The target is large ribosomal subunit protein uL22 from Candidatus Woykebacteria, possibly a single domain of it.

Target sequence: MEIVSSNKYIRISPRKVRLLSKKLENLPVGVAVTTLRFMPQKAAIPLIKVIKAATSDAEHNFKRDSQKLVIKKIEVNEGPTLKRSIPRSRGMSHPILKRTTHIKVTLTD

Starting nanobody, numbered sequentially along the chain: QVQLVESGGGLVQAEGSLRLSCLVSGDIPSGYIIGWYRQAPGKQREFVARILLFDIKDYADSVRGRFTISKDNSKKTLYLQMGSLQPEDTAVYYCRLESPNTYWGQGTQVTVSS

Folding the sequences together gives this model.
């Protein structure tokens, strides 16, 4: 059985998220979440959130034992690029591009 | 099934050093957390040190700087190098592996004389 959860519009680049997420596939959910809490990378925060959301869904809506849940895959996709402006002298503005990321986790037992 | 066998305990004088070993055998999972806990007489079992995924190491404040946890995957052995030992370090030391089931070894006695 597969349980899916998503976390969208994350203000961290897809590359930084993928550096962590590719290490987590096929690992038990419990040890993965515990380890992520000790990691300094900002990308660990949205990964913890999406994994815990899927785990809670599995436990409460599908009555699954969270101790048997494994991370089947984590899909990291580029989200919309946000265009921001910063003020410059003489009233001119300068565009800044802000990348976003969508994370989709699939758990299985 | 995972089996854990501790060794290397003994009697040591204060300020001394000791190295504990934990041999891991059986169906070892691909992802696990492994570490050391200890229990002094009349006290609850307490965390000492562990190796998380990706070789991330975590130490109790009481042992940070004095103890070093390491593992040798080729020998399937977890180590605890204990330095600057004090009488309050006296305890039975247990190896613990988690993934997702929890496994404990039988323990090894460490006694630090004053």

All structures and binding changes here are computational predictions, not laboratory measurements.

## Trial 1: Positions 33 and 54

Problem: The binder's Ile33 (CDR1) packs against target Val31 and Thr34, and its Phe54 (CDR2) against target Lys23, Leu24, Thr35 and Met39. Does mutating isoleucine 33 to tyrosine and phenylalanine 54 to asparagine damage the interface?

Solution: Yes, predicted binding suffers greatly, and no reliable pose emerges. Added bulk at 33 or lost hydrophobic surface at 54 could be responsible. The starting design remains the incumbent, the best so far.

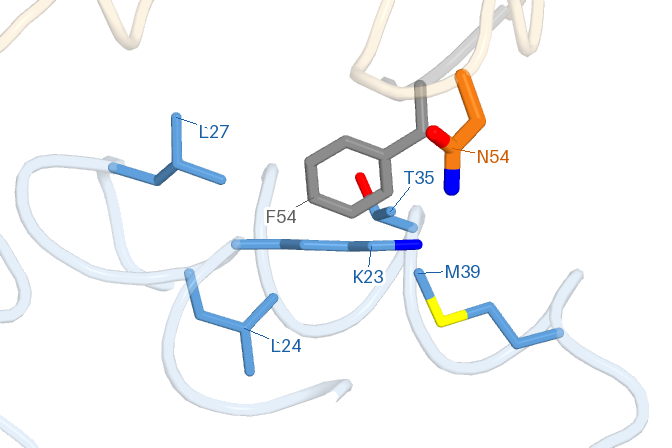
Phenylalanine 54 to asparagine, with the old side chain gray, the new one orange, and target Lys23, Leu24, Thr35 and Met39 blue. Each close-up shows one of several predicted models, with close polar atoms joined by dashes; the discussion ignores those that don't recur across predictions.

## Trial 2: Position 99

Problem: Binder Ser99 (CDR3) grazes target Pro28 and Val31. Would serine 99 to glycine leave binding unaffected?

Solution: No, predicted binding drops sharply. Gly99 brushes only Pro28, and two CDR2 contacts disappear: Leu52 with target Thr35, and Phe54 with target Leu24. Glycine may loosen the loop. Ser99 stays.

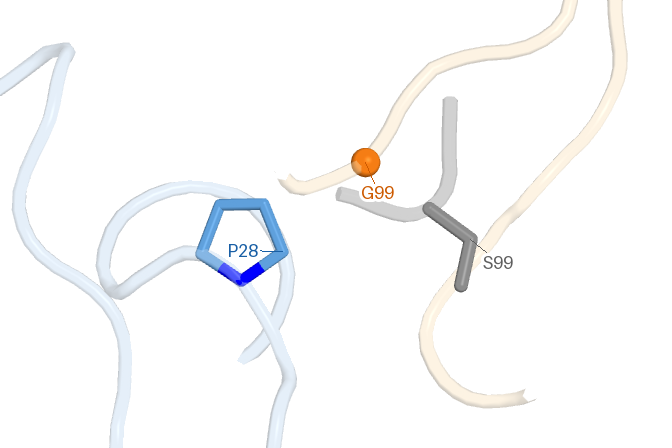
Serine 99 to glycine near target Pro28, with the old binder superimposed on the new pose.

## Trial 3: Position 54

Problem: Binder Phe54 rests against target Lys23, Leu24, Thr35 and Met39. How does phenylalanine 54 to tyrosine look for binding?

Solution: Poor; modelled binding deteriorates badly. Tyr54 hydrogen-bonds to the Lys23 backbone and keeps its packing on Lys23 and Met39, but loses Leu24 and Thr35. This largely nonpolar site seems to accommodate a hydroxyl poorly. Phe54 stays.

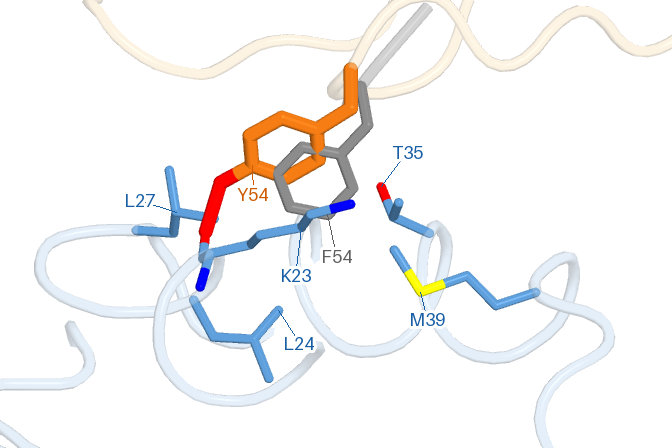
Phenylalanine 54 to tyrosine among target Lys23, Leu24, Thr35 and Met39.

## Trial 4: Position 50

Problem: Binder Arg50 (CDR2) lightly touches target Thr34 and Phe38. What happens to affinity with arginine 50 to isoleucine?

Solution: Predicted affinity falls steeply, leaving no trustworthy pose. Such faint contacts do not explain the loss, though arginine may support neighboring binder residues. Arg50 stays.

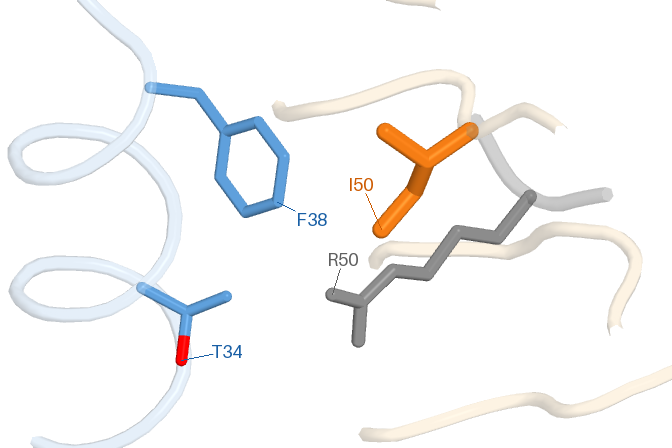
Arginine 50 to isoleucine beside target Thr34 and Phe38.

## Trial 5: Position 31

Problem: Binder Gly31 (CDR1) skims target Leu27 and Pro28. Does glycine 31 to glutamine harm the interface?

Solution: Yes, computed binding suffers heavily. Gln31 packs against Leu27, while binder Phe54 loses target Leu24. A side chain here may crowd the interface or disfavor a backbone shape that glycine allows. Gly31 stays.

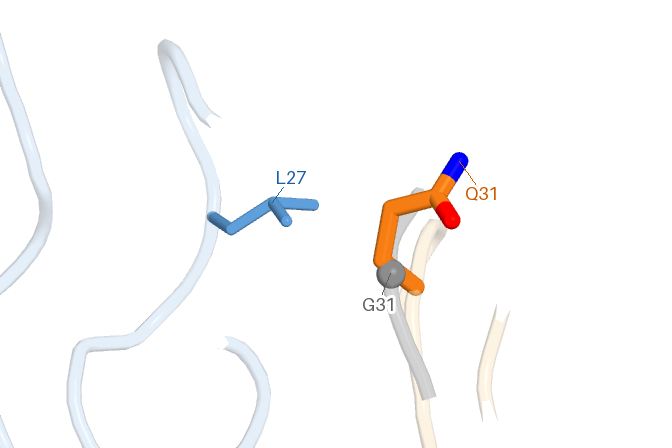
Glycine 31 to glutamine next to target Leu27.

## Trial 6: Position 53

Problem: Binder Leu53 (CDR2) packs against target Val31 and Thr35, and its backbone hydrogen-bonds to Thr35. Would leucine 53 to methionine leave binding unchanged?

Solution: No, predicted binding rises. Met53 keeps those interactions and adds target Leu27, probably because its longer, flexible side chain reaches further across the hydrophobic patch. Binder Ile56 gains target Phe38. Phe54 loses target Leu24, so that contact appears dispensable. This design becomes the incumbent.

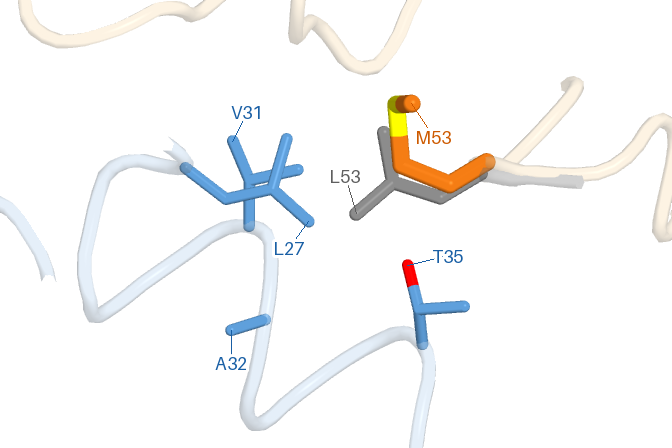
Leucine 53 to methionine among target Leu27, Val31, Ala32 and Thr35.

## Trial 7: Position 30

Problem: Binder Ser30 (CDR1) has no steady contact with the target. How does serine 30 to arginine look for binding?

Solution: Unremarkable, with predicted binding about the same. Arg30 only brushes target Asn26 and probably stays mostly in solvent. The incumbent stands.

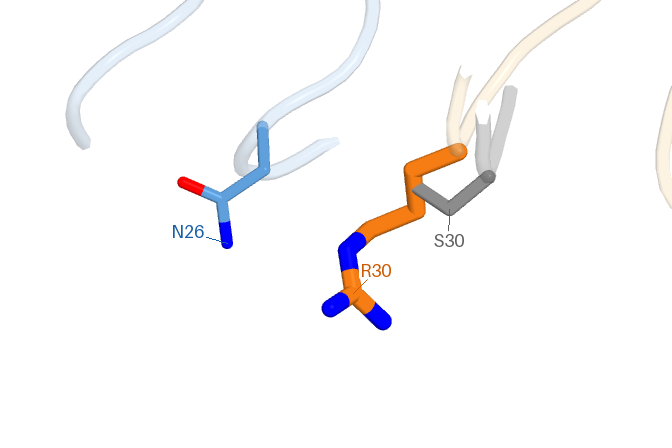
Serine 30 to arginine near target Asn26.

## Trial 8: Position 52

Problem: Binder Leu52 (CDR2) lies against Thr35 and Phe38 on a target helix. What happens to affinity with leucine 52 to asparagine?

Solution: Expected affinity plummets, and the binder finds no dependable pose. A polar amide is probably a poor replacement for leucine against the aromatic ring. Leu52 stays.

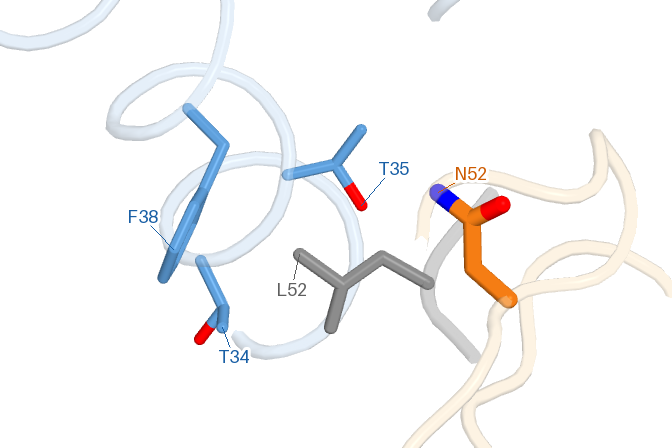
Leucine 52 to asparagine near target Thr34, Thr35 and Phe38, with the variant superimposed on the earlier pose.

## Trial 9: Positions 54 and 99

Problem: Binder Phe54 packs against target Lys23, Thr35 and Met39, while Ser99 grazes target Pro28 and Val31. Does mutating phenylalanine 54 to aspartate and serine 99 to isoleucine damage the interface?

Solution: Yes, predicted binding suffers severely, with no reliable pose. A charge replacing the ring may be costly, as may bulk at 99; the pair cannot separate them. Neither is kept.

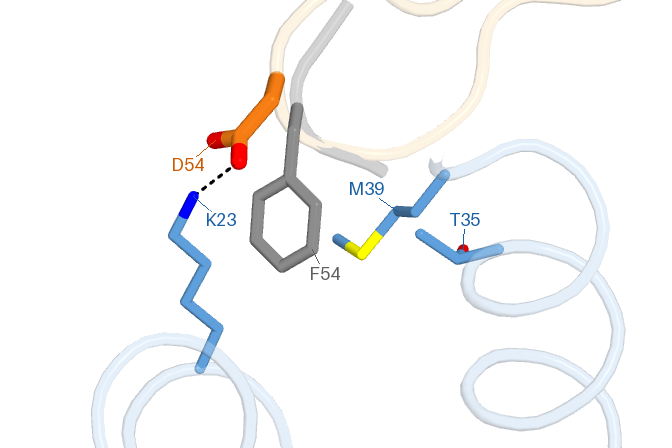
Phenylalanine 54 to aspartate among target Lys23, Thr35 and Met39.

## Trial 10: Position 100

Problem: In the incumbent, binder Pro100 (CDR3) packs against target Pro28. Would proline 100 to histidine leave binding unaffected?

Solution: No, modelled binding rises. His100 gives up that packing but forms a backbone hydrogen bond with target Lys68. Removing proline's ring frees the backbone, which may let the loop reach this partner. His100 joins Met53 in the new incumbent.

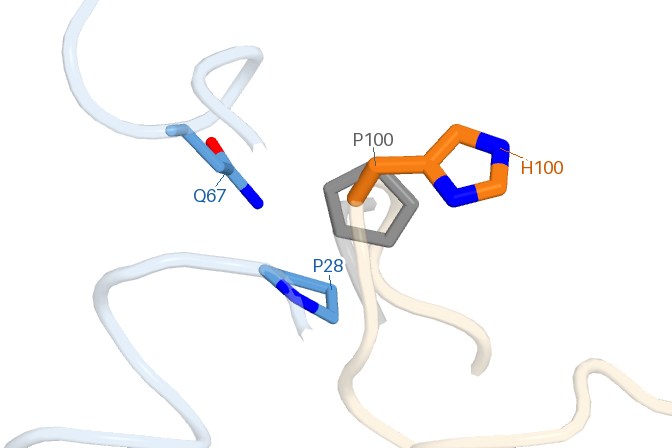
Proline 100 to histidine near target Pro28 and Gln67.

## Trial 11: Positions 31 and 33

Problem: Binder Gly31 skims target Leu27, Pro28 and Val31, and Ile33 packs against target Val31 and Thr34. How do glycine 31 to asparagine and isoleucine 33 to phenylalanine look together?

Solution: Poor; predicted binding deteriorates sharply and the pose shifts. Asn31 hydrogen-bonds to the backbone of target Lys22 and Glu25, and Phe33 trades Thr34 for Pro28. Despite other new contacts, binder Leu52 loses its packing on target Thr35, and Met53 loses both target Val31 and its Thr35 hydrogen bond. The added bulk plausibly displaces CDR2. Neither mutation is kept.

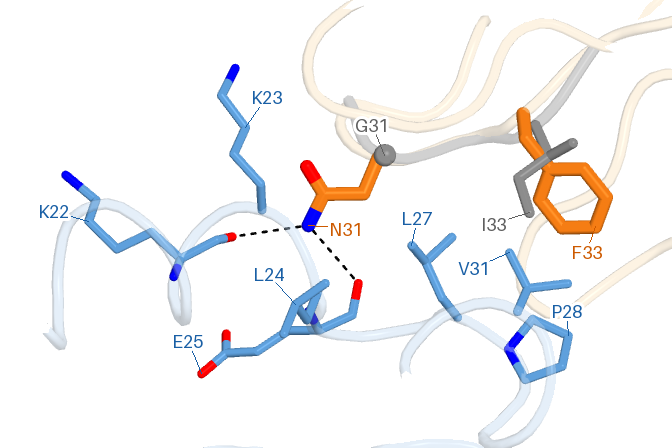
Glycine 31 to asparagine and isoleucine 33 to phenylalanine near target Lys22, Glu25, Pro28 and Val31, with the old binder superimposed on the new pose.

## Trial 12: Positions 30 and 100

Problem: Binder Ser30 makes no lasting target contact, and the His100 backbone hydrogen-bonds to target Lys68. What happens to affinity with serine 30 to arginine and histidine 100 to threonine?

Solution: Predicted affinity rises. Thr100 keeps the hydrogen bond and packs against target Pro28 and Lys68, while Arg30 just brushes target Asn26. Arg30 alone changed little earlier, which hints at a snugger fit for compact threonine, though Thr100 is not tested alone. Both enter the incumbent.

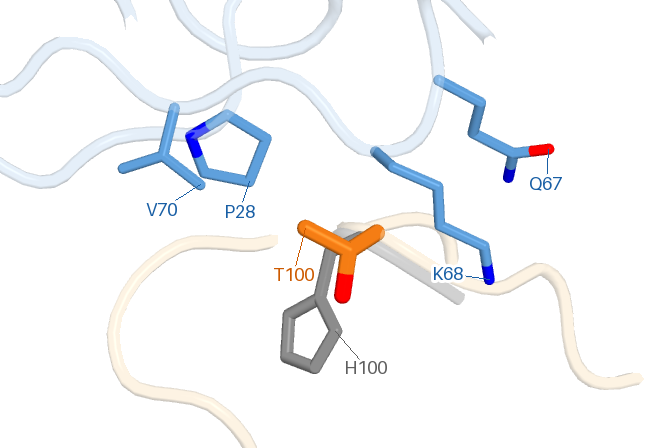
Histidine 100 to threonine among target Pro28, Gln67, Lys68 and Val70.

## Trial 13: Positions 31 and 99

Problem: Binder Gly31 skims target Leu27, Pro28 and Val31, and Ser99 grazes target Pro28, Val31 and Gln67. Does mutating glycine 31 to valine and serine 99 to threonine hurt the interface?

Solution: Yes, computed binding suffers. The new valine packs against the residues glycine skimmed, and Thr99 keeps serine's light contacts. These contacts do not explain the decline, though either branched side chain might strain its loop. The incumbent stands.

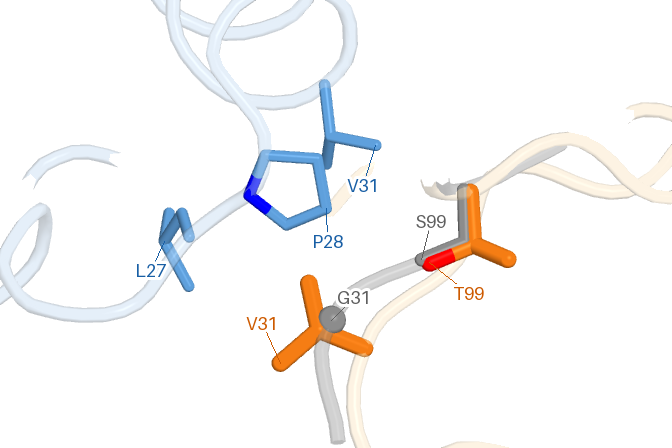
Glycine 31 to valine and serine 99 to threonine beside target Leu27, Pro28 and Val31.

## Trial 14: Positions 50 and 99

Problem: Binder Arg50 lightly touches target Thr34 and Phe38, as Ser99 does target Pro28, Val31 and Gln67. Would arginine 50 to phenylalanine with serine 99 to alanine leave binding unchanged?

Solution: No, predicted binding drops greatly. Phe50 packs against Phe38, but Ala99 no longer reaches Gln67, and binder Met53 loses target Val31 and its hydrogen bond to target Thr35. Either mutation might unsettle CDR2. Neither is kept.

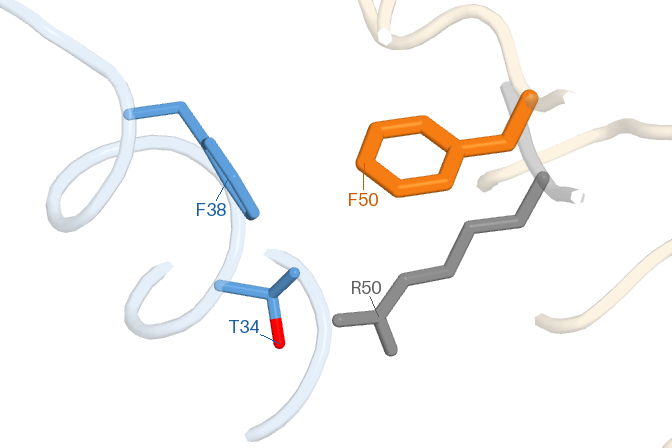
Arginine 50 to phenylalanine beside target Thr34 and Phe38.

## Trial 15: Position 101

Problem: Binder Asn101 (CDR3) hydrogen-bonds to target Lys68. How does asparagine 101 to serine look for binding?

Solution: Unremarkable; modelled binding is essentially unchanged. Ser101 also bonds to Lys68, suggesting that either small polar residue serves. The incumbent keeps Asn101.

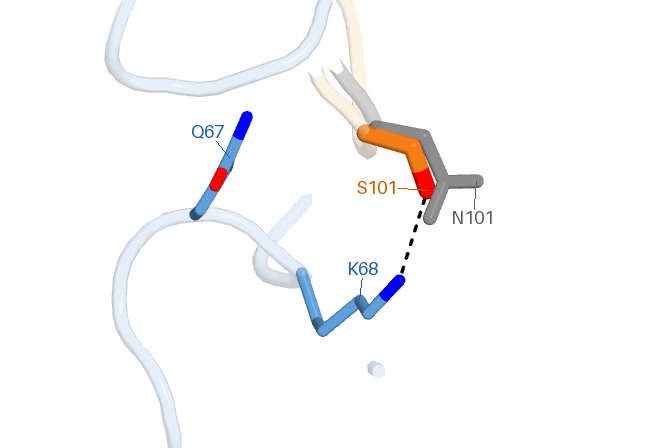
Asparagine 101 to serine near target Gln67 and Lys68.

## Trial 16: Positions 52 and 58

Problem: Binder Leu52 packs against target Thr34, Thr35 and Phe38, and Asp58 (CDR2) against Phe38. What happens to affinity with leucine 52 to histidine and aspartate 58 to phenylalanine?

Solution: Predicted affinity falls steeply, and no credible pose remains. Histidine's polarity or crowding around Phe38 could be the cause. The incumbent stands.

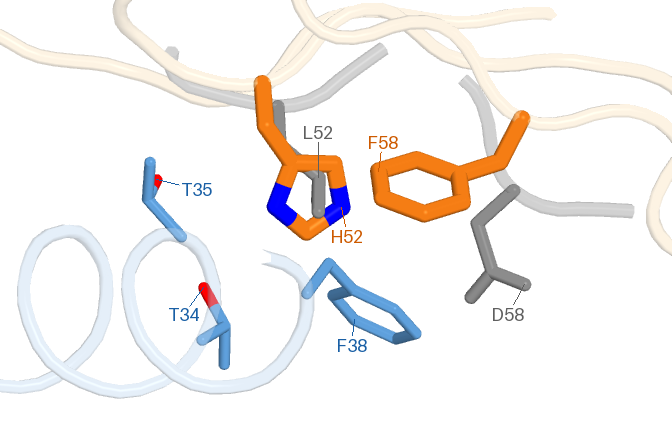
Leucine 52 to histidine and aspartate 58 to phenylalanine beside target Thr34, Thr35 and Phe38.

## What the target wants

The best design comes from trial 12 and carries serine 30 to arginine, leucine 53 to methionine and proline 100 to threonine. Its interface is confidently modelled, and its predicted binding far exceeds the starting design's.

Final sequence: QVQLVESGGGLVQAEGSLRLSCLVSGDIPRGYIIGWYRQAPGKQREFVARILMFDIKDYADSVRGRFTISKDNSKKTLYLQMGSLQPEDTAVYYCRLESTNTYWGQGTQVTVSS

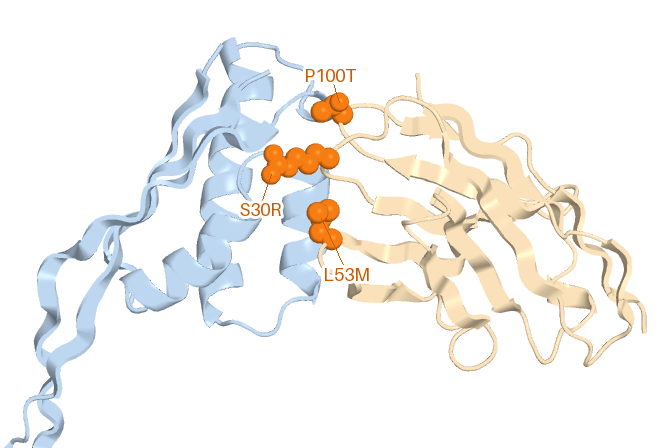
The final complex, with the target pale blue, the binder pale orange, and side chains that differ from the start as orange spheres.

The predictions favor hydrophobic side chains over the target's Val31, Thr34, Thr35 and Phe38 helix and its surroundings. On the binder, that means Ile33, Leu52, a flexible Met53 reaching target Leu27 while its backbone bonds to Thr35, and Phe54 against target Lys23, Thr35 and Met39. Binder Ile56 and Asp58 rest on Phe38.

In CDR3, they favor compact polar residues: Thr100 packing on target Pro28 and Lys68 with a backbone bond to Lys68, asparagine or serine at 101 bonding to Lys68, and Thr102 bonding to target Gln67. Binder position 30 accepts serine or arginine.

They disfavor polar replacements at binder positions 52 and 54, and aromatic rings at 33, although those rings appear only in paired mutations. They also favor leaving binder Gly31, Arg50 and Ser99 alone: these residues make little contact, yet every variant that replaces one is predicted to bind less well.